A binder for this site on YOP protein translocation protein K (YscK) from Phyllobacteriaceae faced a mixed chemical problem. Nonpolar side chains, which favor burial, lay on helices and loops beside charged and polar groups, which need new partners when they lose water. Replacements in a 94-residue minibinder were tried against this surface, each candidate being built on the best design so far. All structures and changes in binding came from computation, not measurement.

The target sequence was: MKGQGESGQADRDDLRSFLEEPASYAAVEHLEPCFDHAISRQACERLLADRRLNERLSGLLAQHYELPGMPAGAEQDLDPADRSIVLSDSQNIGEIVLRAGAIYWANTIAGTVLGREAAALHAALGSELCAFAVANKDLAGPRQPVEPSETLRDRIMADGWRCLAAWCRAIDPAISARFRLKLSPSAPLGEAEMPFAEIGPAVVRRVASPSLR

The starting binder was: GRDDYEREIAFLRSVINKLADLLERAKKGGKGHFSKEDFKDLKKLILIGEIIFELIKLEFLNDSHKRIARALKRLFKSLEEELEEIIEEARRRR

Predicted starting complex, target first:
């Protein structure tokens, strides 16, 4: 059914690169502190673009951020959903966050079927995302106030980020420390409070899981 | 142009000065005075210097910047070799 052979090999090669080459994906804002902000962002961007320096820059990042090691081969035990999240680019991570927030809000979405509040949820998320959320409401968080509707999408996104933060805290530190380098330092991957600490990892994994047909 | 790297050249000089200071501390305090943290600092500064040198080299550096970077790499390598000899000699005297 699934093309595990070809997909599995490409994923293993990509995951090895993820662990060994943080300079290949690190946001420039993580490199600037490595030089005490003494060189320009433009210089840091040029450094990250230079493939010849990848190994040295990766070593500098690993030293500066004290990136934990992972034994060779241990990455092969990584859950397929986690691997998918880890290897996602920043745009796809944004999609994961939005979908995670929608699932967290699924009790609110399912319970709000008429009127202005239903229209606001539909405007904020769209029909497809609302349907996706309700289909996964077994992982939903508590009911949330819909109003004020002008902040609704932002609040849903914030809860999605809380789910991703909880996922980051639940996975191997070698992976999470590197994953944080993919994202802006301003990304809200802080503490995982309840209920996000409990349900957030499952929500994010659900979003990333290859499940449909 | 050349003005695009004034900041980076100044930083490289700062790195070189920090390396010189660490070398003086090692000489003044004796060969066994160099802490584990000092070694980590030294390794990081060399890595930084090499990276900044490669950036500047691609933009047609004048020879004095290249000489300084090469001289510091030689001096640091010499310090590492000297420290390794001291450690090895201490083992033999046990």
């Amino acid at each position: 059914m699934k093309g595990q052979g070809e997909s599995g090999q490409a994923d293993r090669d990509d995951l090895r690169s993820f662990l060994e080459e943080p300079a290949s994906y690190a946001a420039v804002e993580h490199l600037e502190p490595c030089f005490d902000h003494a060189i320009s962002r433009q210089a840091c961007e040029r450094l990250l673009a230079d493939r010849r320096l990848n190994e040295r820059l990766s070593g500098l990042l690993a030293q500066h951020y004290e990136l934990p090691g992972m034994p060779a081969g241990a990455e092969q035990d990584l859950d397929p959903a986690d691997r998918s999240i880890v290897l996602s680019d920043s745009q796809n991570i944004g999609e994961i966050v939005l979908r995670a927030g929608a699932i967290y809000w699924a009790n609110t979405i399912a319970g709000t079927v008429l009127g202005r509040e239903a229209a606001a949820l539909h405007a904020a998320l769209g029909s497809e995302l609302c349907a996706f959320a309700v289909a996964n409401k077994d992982l939903a968080g508590p009911r949330q106030p819909v109003e004020p509707s002008e902040t609704l999408r932002d609040r849903i996104m914030a809860d999605g980020w809380r789910c991703l933060a909880a996922w980051c805290r639940a996975i191997d530190p070698a992976i999470s420390a590197r994953f944080r380098l993919k994202l802006s330092p301003s990304a809200p991957l802080g503490e995982a409070e309840m209920p996000f600490a409990e349900i957030g990892p499952a929500v994010v994994r659900r979003v990333a899981s290859p499940s449909l047909r | 142009g050349r003005d695009d790297y004034e900041r980076e050249i100044a930083f490289l000089r700062s790195v070189i000065n920090k390396l010189a200071d660490l070398l003086e501390r090692a000489k003044k305090g004796g060969k066994g005075h160099f802490s584990k943290e000092d070694f980590k600092d030294l390794k990081k500064l060399i890595l930084i210097g090499e990276i900044i040198f490669e950036l500047i080299k691609l933009e047609f550096l004048n020879d004095s910047h290249k000489r300084i970077a090469r001289a510091l790499k030689r001096l640091f390598k010499s310090l590492e070799e000297e420290l390794e000899e001291i450690i090895e000699e201490a083992r033999r005297r046990r």

Next to the starting design, the R7I candidate was predicted to bind worse. In the binder's first helix, R7 had hydrogen-bonded to the backbone of target H37 and A38 and rested against I39, whereas isoleucine only grazed A38. Neighboring binder residues Y5 and E8 also lost contacts, so the cost may have extended beyond the arginine itself.

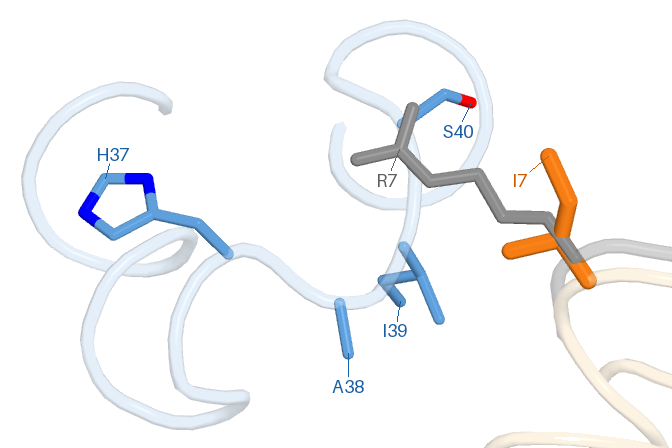
R7I beside target H37, A38, I39 and S40, with the old side chain gray, the new one orange and target residues blue. Only one of the repeated predictions is pictured each time, with dashes for its possible hydrogen bonds; only those that persist from model to model count as bonds in the text.

Modelled binding fell sharply after I16L+D38Q, and the binder could no longer be placed reliably. Neither original residue had touched the target steadily, so the contacts did not explain the loss.

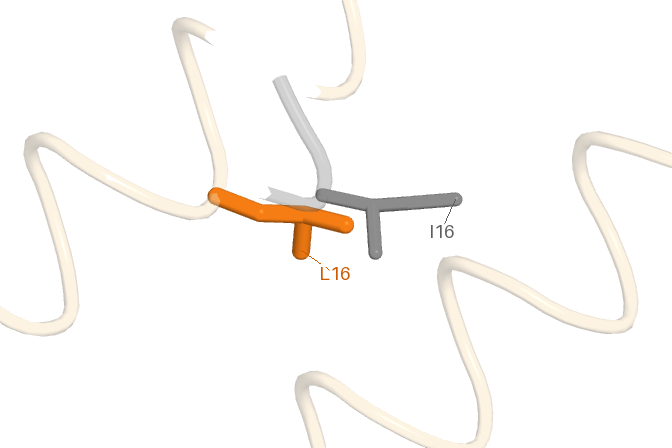
I16L, with no target residue near enough to be drawn.

L47K+E54D likely made a far poorer binder than the starting design, and its position on the target was uncertain. In the second helix, L47 had lain against target R56, G59 and L60, while E54 formed a salt bridge with R56. A positive charge near that arginine, a shorter acid, or both could have been responsible.

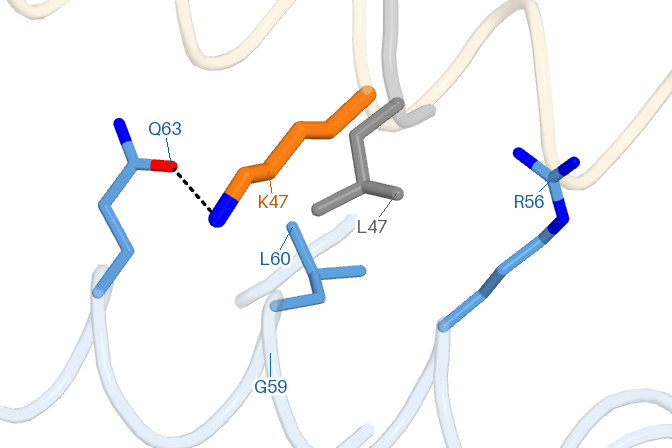
L47K with target R56, G59, L60 and Q63.

The model suggested that I51V hindered recognition of the target. Isoleucine had reached target F35, L47, R56, L57 and L60; valine, one carbon smaller, lost R56 and L60. It probably filled this largely nonpolar patch less completely, and a new salt bridge from binder E50 to target R56 did not compensate.

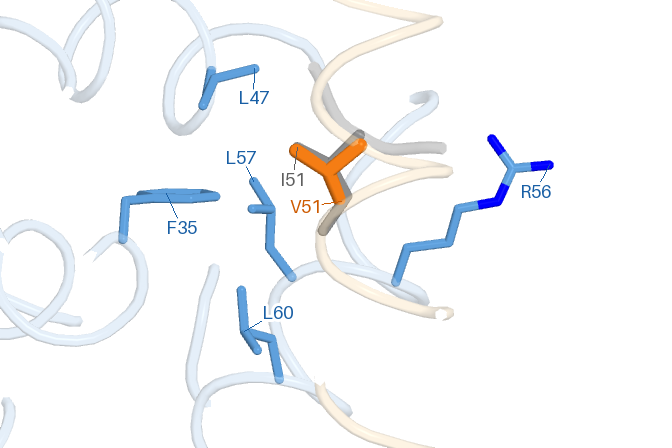
I51V among target F35, L47, R56, L57 and L60.

Compared with the starting design, still the best so far, L47Y was predicted to bind far worse. No dependable bound arrangement emerged. The larger ring may have been hard to accommodate against target R56, G59 and L60 in this version of the binder.

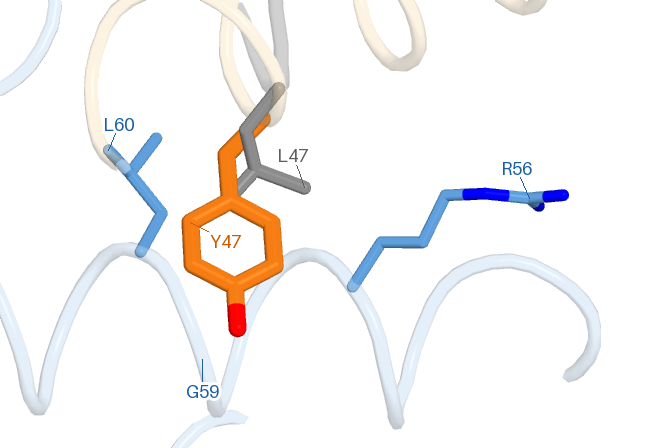
L47Y beside target R56, G59 and L60.

After R7L+E8Q, computed binding moved neither up nor down, and the pair was not kept. The hydrogen bonds to target H37, A38 and S40 disappeared, leaving only glancing contacts with A38, I39 and A43. Those bonds therefore seemed dispensable, and their loss alone was unlikely to explain the R7I result.

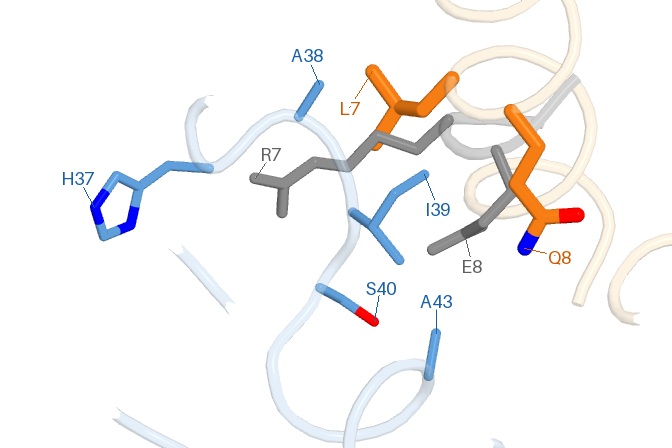
R7L+E8Q with target H37, A38, I39, S40 and A43.

L75I likely gave a better binder, and this became the best design so far. The position lay in the third helix, where neither isomer contacted the target steadily, and binder Y5 and E8 actually lost contacts. Altered packing within the binder was a possible cause, but the interface offered no explanation.

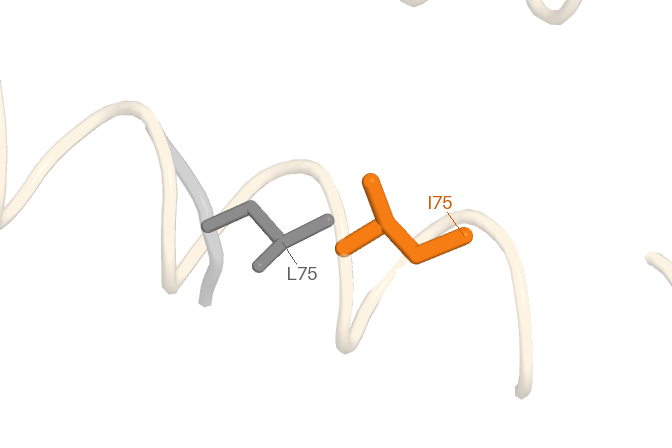
L75I, with the old binder laid onto the new pose and no target residue close enough to draw.

The model indicated that K40R+I48Q enhanced recognition further, and both replacements were carried forward. Like the lysine before it, R40 hydrogen-bonded with target Q63, but it added a salt bridge to E66. Q48 preserved the contacts of isoleucine with target F35 and L60 while its amide bonded to the backbone of C34. Either new polar interaction could have contributed.

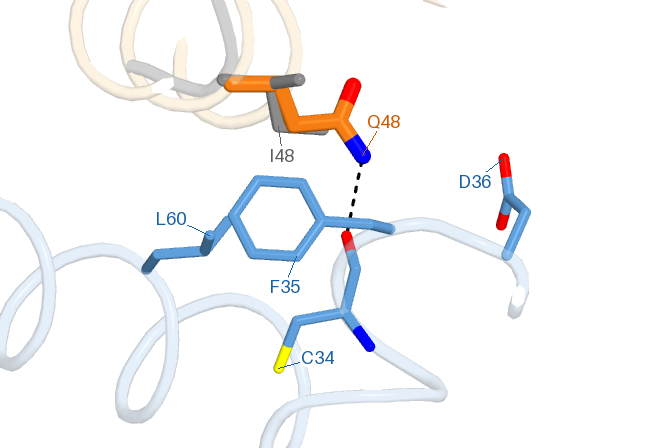
I48Q with target C34, F35, D36 and L60.

Next to this new best design, F11Y was predicted to bind about equally well and was not retained. The ring stayed against target F35 and A38, and tyrosine gained a hydrogen bond to D36. Binder K18 meanwhile lost its salt bridge to that aspartate, suggesting an exchange of partners with little net benefit.

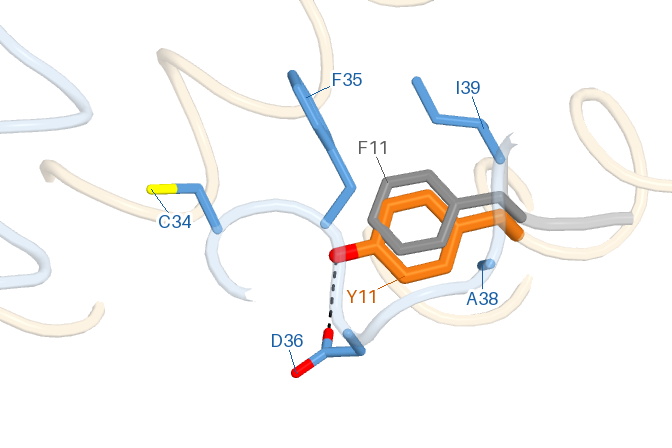
F11Y near target F35, D36, A38 and I39.

When L47Y was tried again, modelled binding stayed level with the best design so far, and leucine remained. Tyrosine kept the contacts with target R56, G59 and L60 and extended to Q63. The contrast with its earlier result suggested that tolerance for the ring depended on the replacements adopted in between.

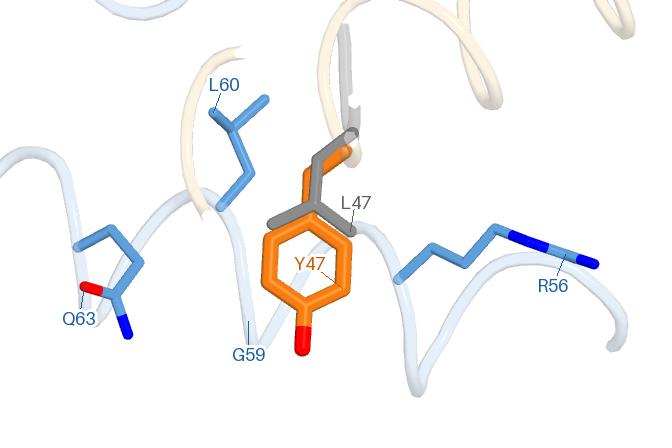
L47Y beside target R56, G59, L60 and Q63.

K18E+Q48N likely produced a much poorer binder, for which no trustworthy complex was obtained. Binder K18 had paired with target D36, which glutamate would be expected to repel. Asparagine, shorter than glutamine, might also have fallen short of the target C34 backbone. The two effects could not be separated.

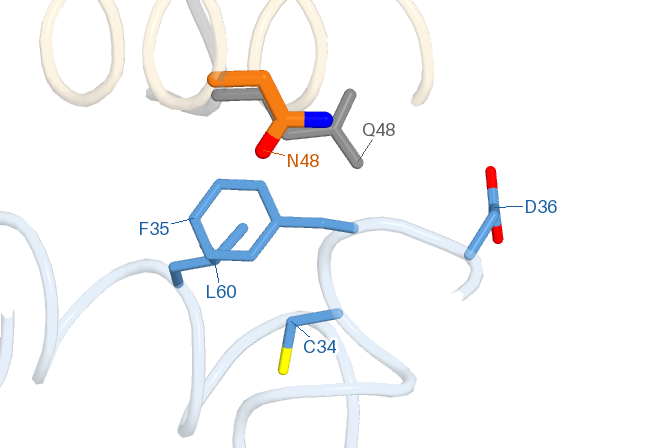
Q48N with target C34, F35, D36 and L60.

According to the model, I52L did not appreciably affect recognition, so isoleucine stayed. Both isomers sat against target F35 and I39, a nonpolar pair that seemed indifferent to where the side chain branched.

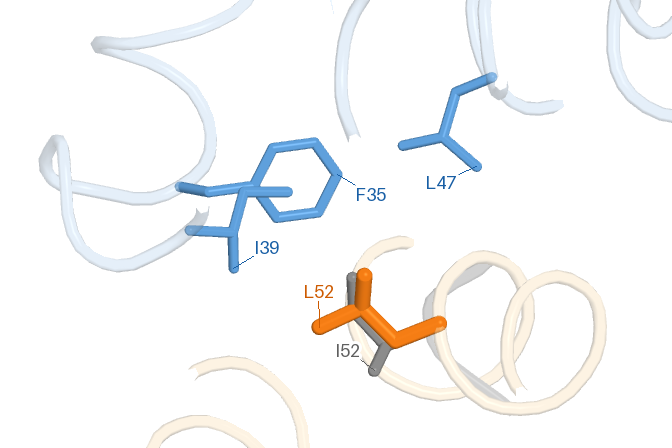
I52L near target F35, I39 and L47.

Against the best design so far, I51E+E54N was predicted to bind far worse, with no reliable placement. Glutamate would have brought a charge into the nonpolar patch around target F35, L47 and L57. Asparagine also removed the charge with which binder E54 had bridged to target R52 and R56. Either change could plausibly have been costly.

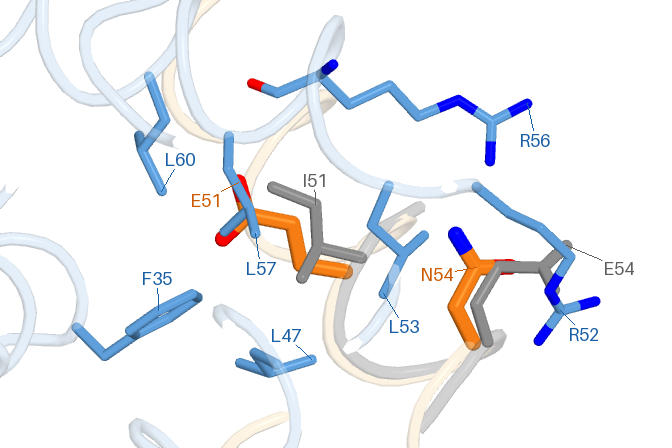
I51E+E54N laid onto the earlier design's pose, with target F35, L47, R52, R56, L57 and L60.

Computed binding dropped steeply after F11N. Phenylalanine had covered target F35 and A38, whereas asparagine offered only a hydrogen bond to the A38 backbone, and binder R7 also lost its hold on that loop. Together with the tolerance for tyrosine, this suggested that the position needed the broad surface of a ring.

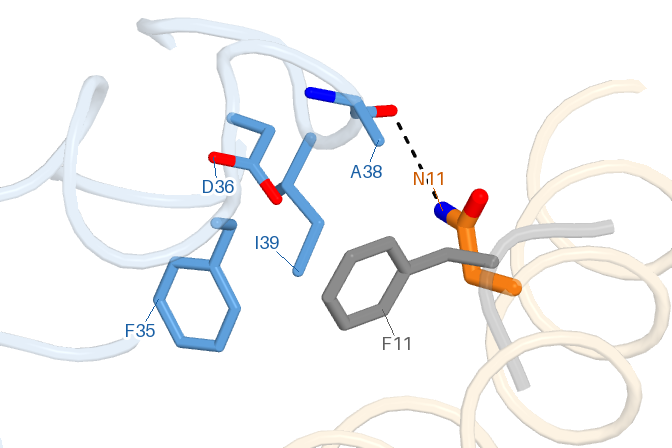
F11N with target F35, D36, A38 and I39.

E8Q+L45A likely improved on the best design so far, and both were adopted. Q8 touched target I39 just as glutamate had, and binder position 45 had no steady target contact before or after. Elsewhere, binder E59 gained a salt bridge to target R46, and binder F11 and L55 reached target D36 and A43 respectively, although other contacts were lost. A small shift in seating may have helped, but neither replacement could be credited alone.

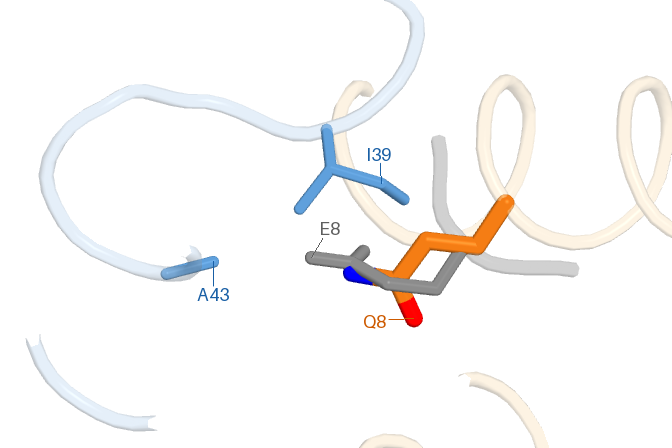
E8Q beside target I39 and A43.

Repeated on this updated design, I52L again left predicted recognition essentially unchanged and was set aside. Leucine preserved the contacts with target F35 and I39, and the loss of binder Q8's contact with target I39 carried no evident cost.

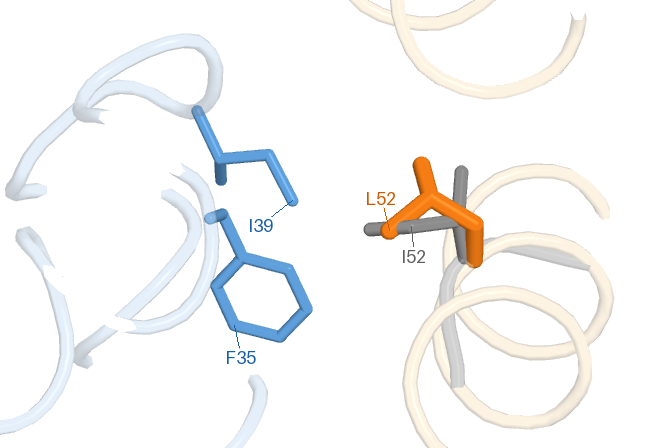
I52L with target F35 and I39.

The N62H+L72H candidate was expected to bind about as well as the best design so far, which it did not displace. These binder positions, in a loop and the third helix respectively, made no lasting target contact before or after, consistent with the neutral result.

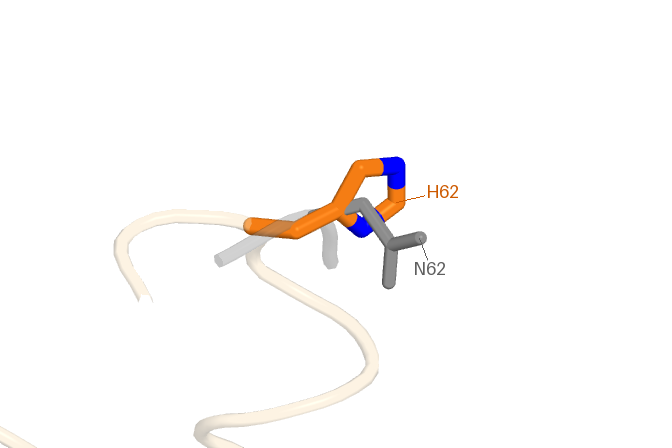
N62H, with no target residue close enough to appear.

Modelled binding moved far downward after Q48L. Leucine lay against target F35 and L60 but could not reproduce glutamine's hydrogen bond to the C34 backbone, and binder E54 also lost its salt bridge to target R52. This single replacement suggested that a well-placed amide was worth more here than added nonpolar contact, in keeping with the paired candidates that had changed this position.

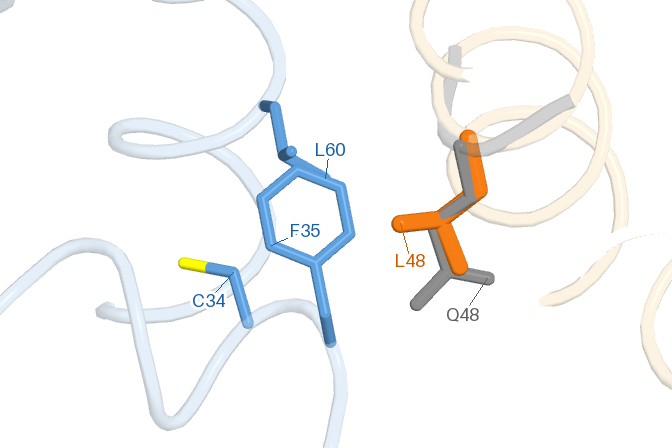
Q48L with target C34, F35 and L60.

The best design overall thus carried E8Q+K40R+L45A+I48Q+L75I. It was predicted to bind far better than the starting design, with a confidently modelled interface.

Its sequence was: GRDDYERQIAFLRSVINKLADLLERAKKGGKGHFSKEDFRDLKKAILQGEIIFELIKLEFLNDSHKRIARALKRIFKSLEEELEEIIEEARRRR

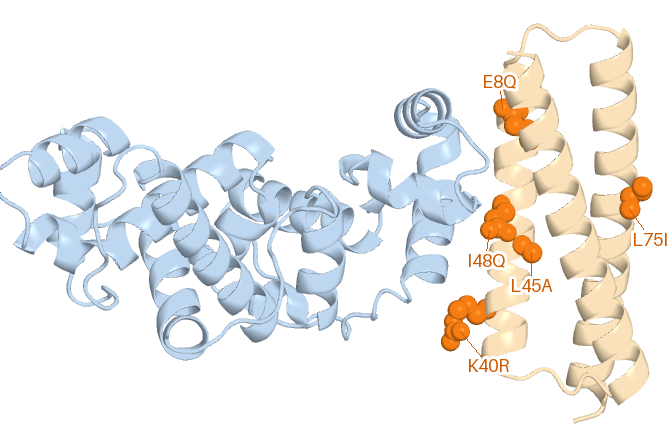
The whole final complex, with the target pale blue, the binder pale orange and side chains that differ from the start as orange spheres.

Taken together, the predictions favored a nonpolar center built from binder L47, I51, I52 and L55, facing target F35, I39, L47, L57 and L60. They preferred the full bulk of isoleucine at binder position 51 and an aromatic ring at 11, while either isoleucine or leucine served at 52. At position 48 they favored glutamine, apparently for its reach to the target C34 backbone. Around this center, the preferred design matched charges, pairing binder R40, E54 and E59 with target E66, R52 and R46 respectively, although none of these positions was tested alone.

The predictions argued against valine at binder position 51, a small polar residue at 11, leucine at 48 and isoleucine at 7, and tyrosine at 47 was at best neutral. Less directly, because the evidence came from paired replacements, they disfavored a charge at 47 or 51, charge reversal at 18, a shorter amide at 48, a shortened or neutral side chain at 54, and the combination I16L+D38Q.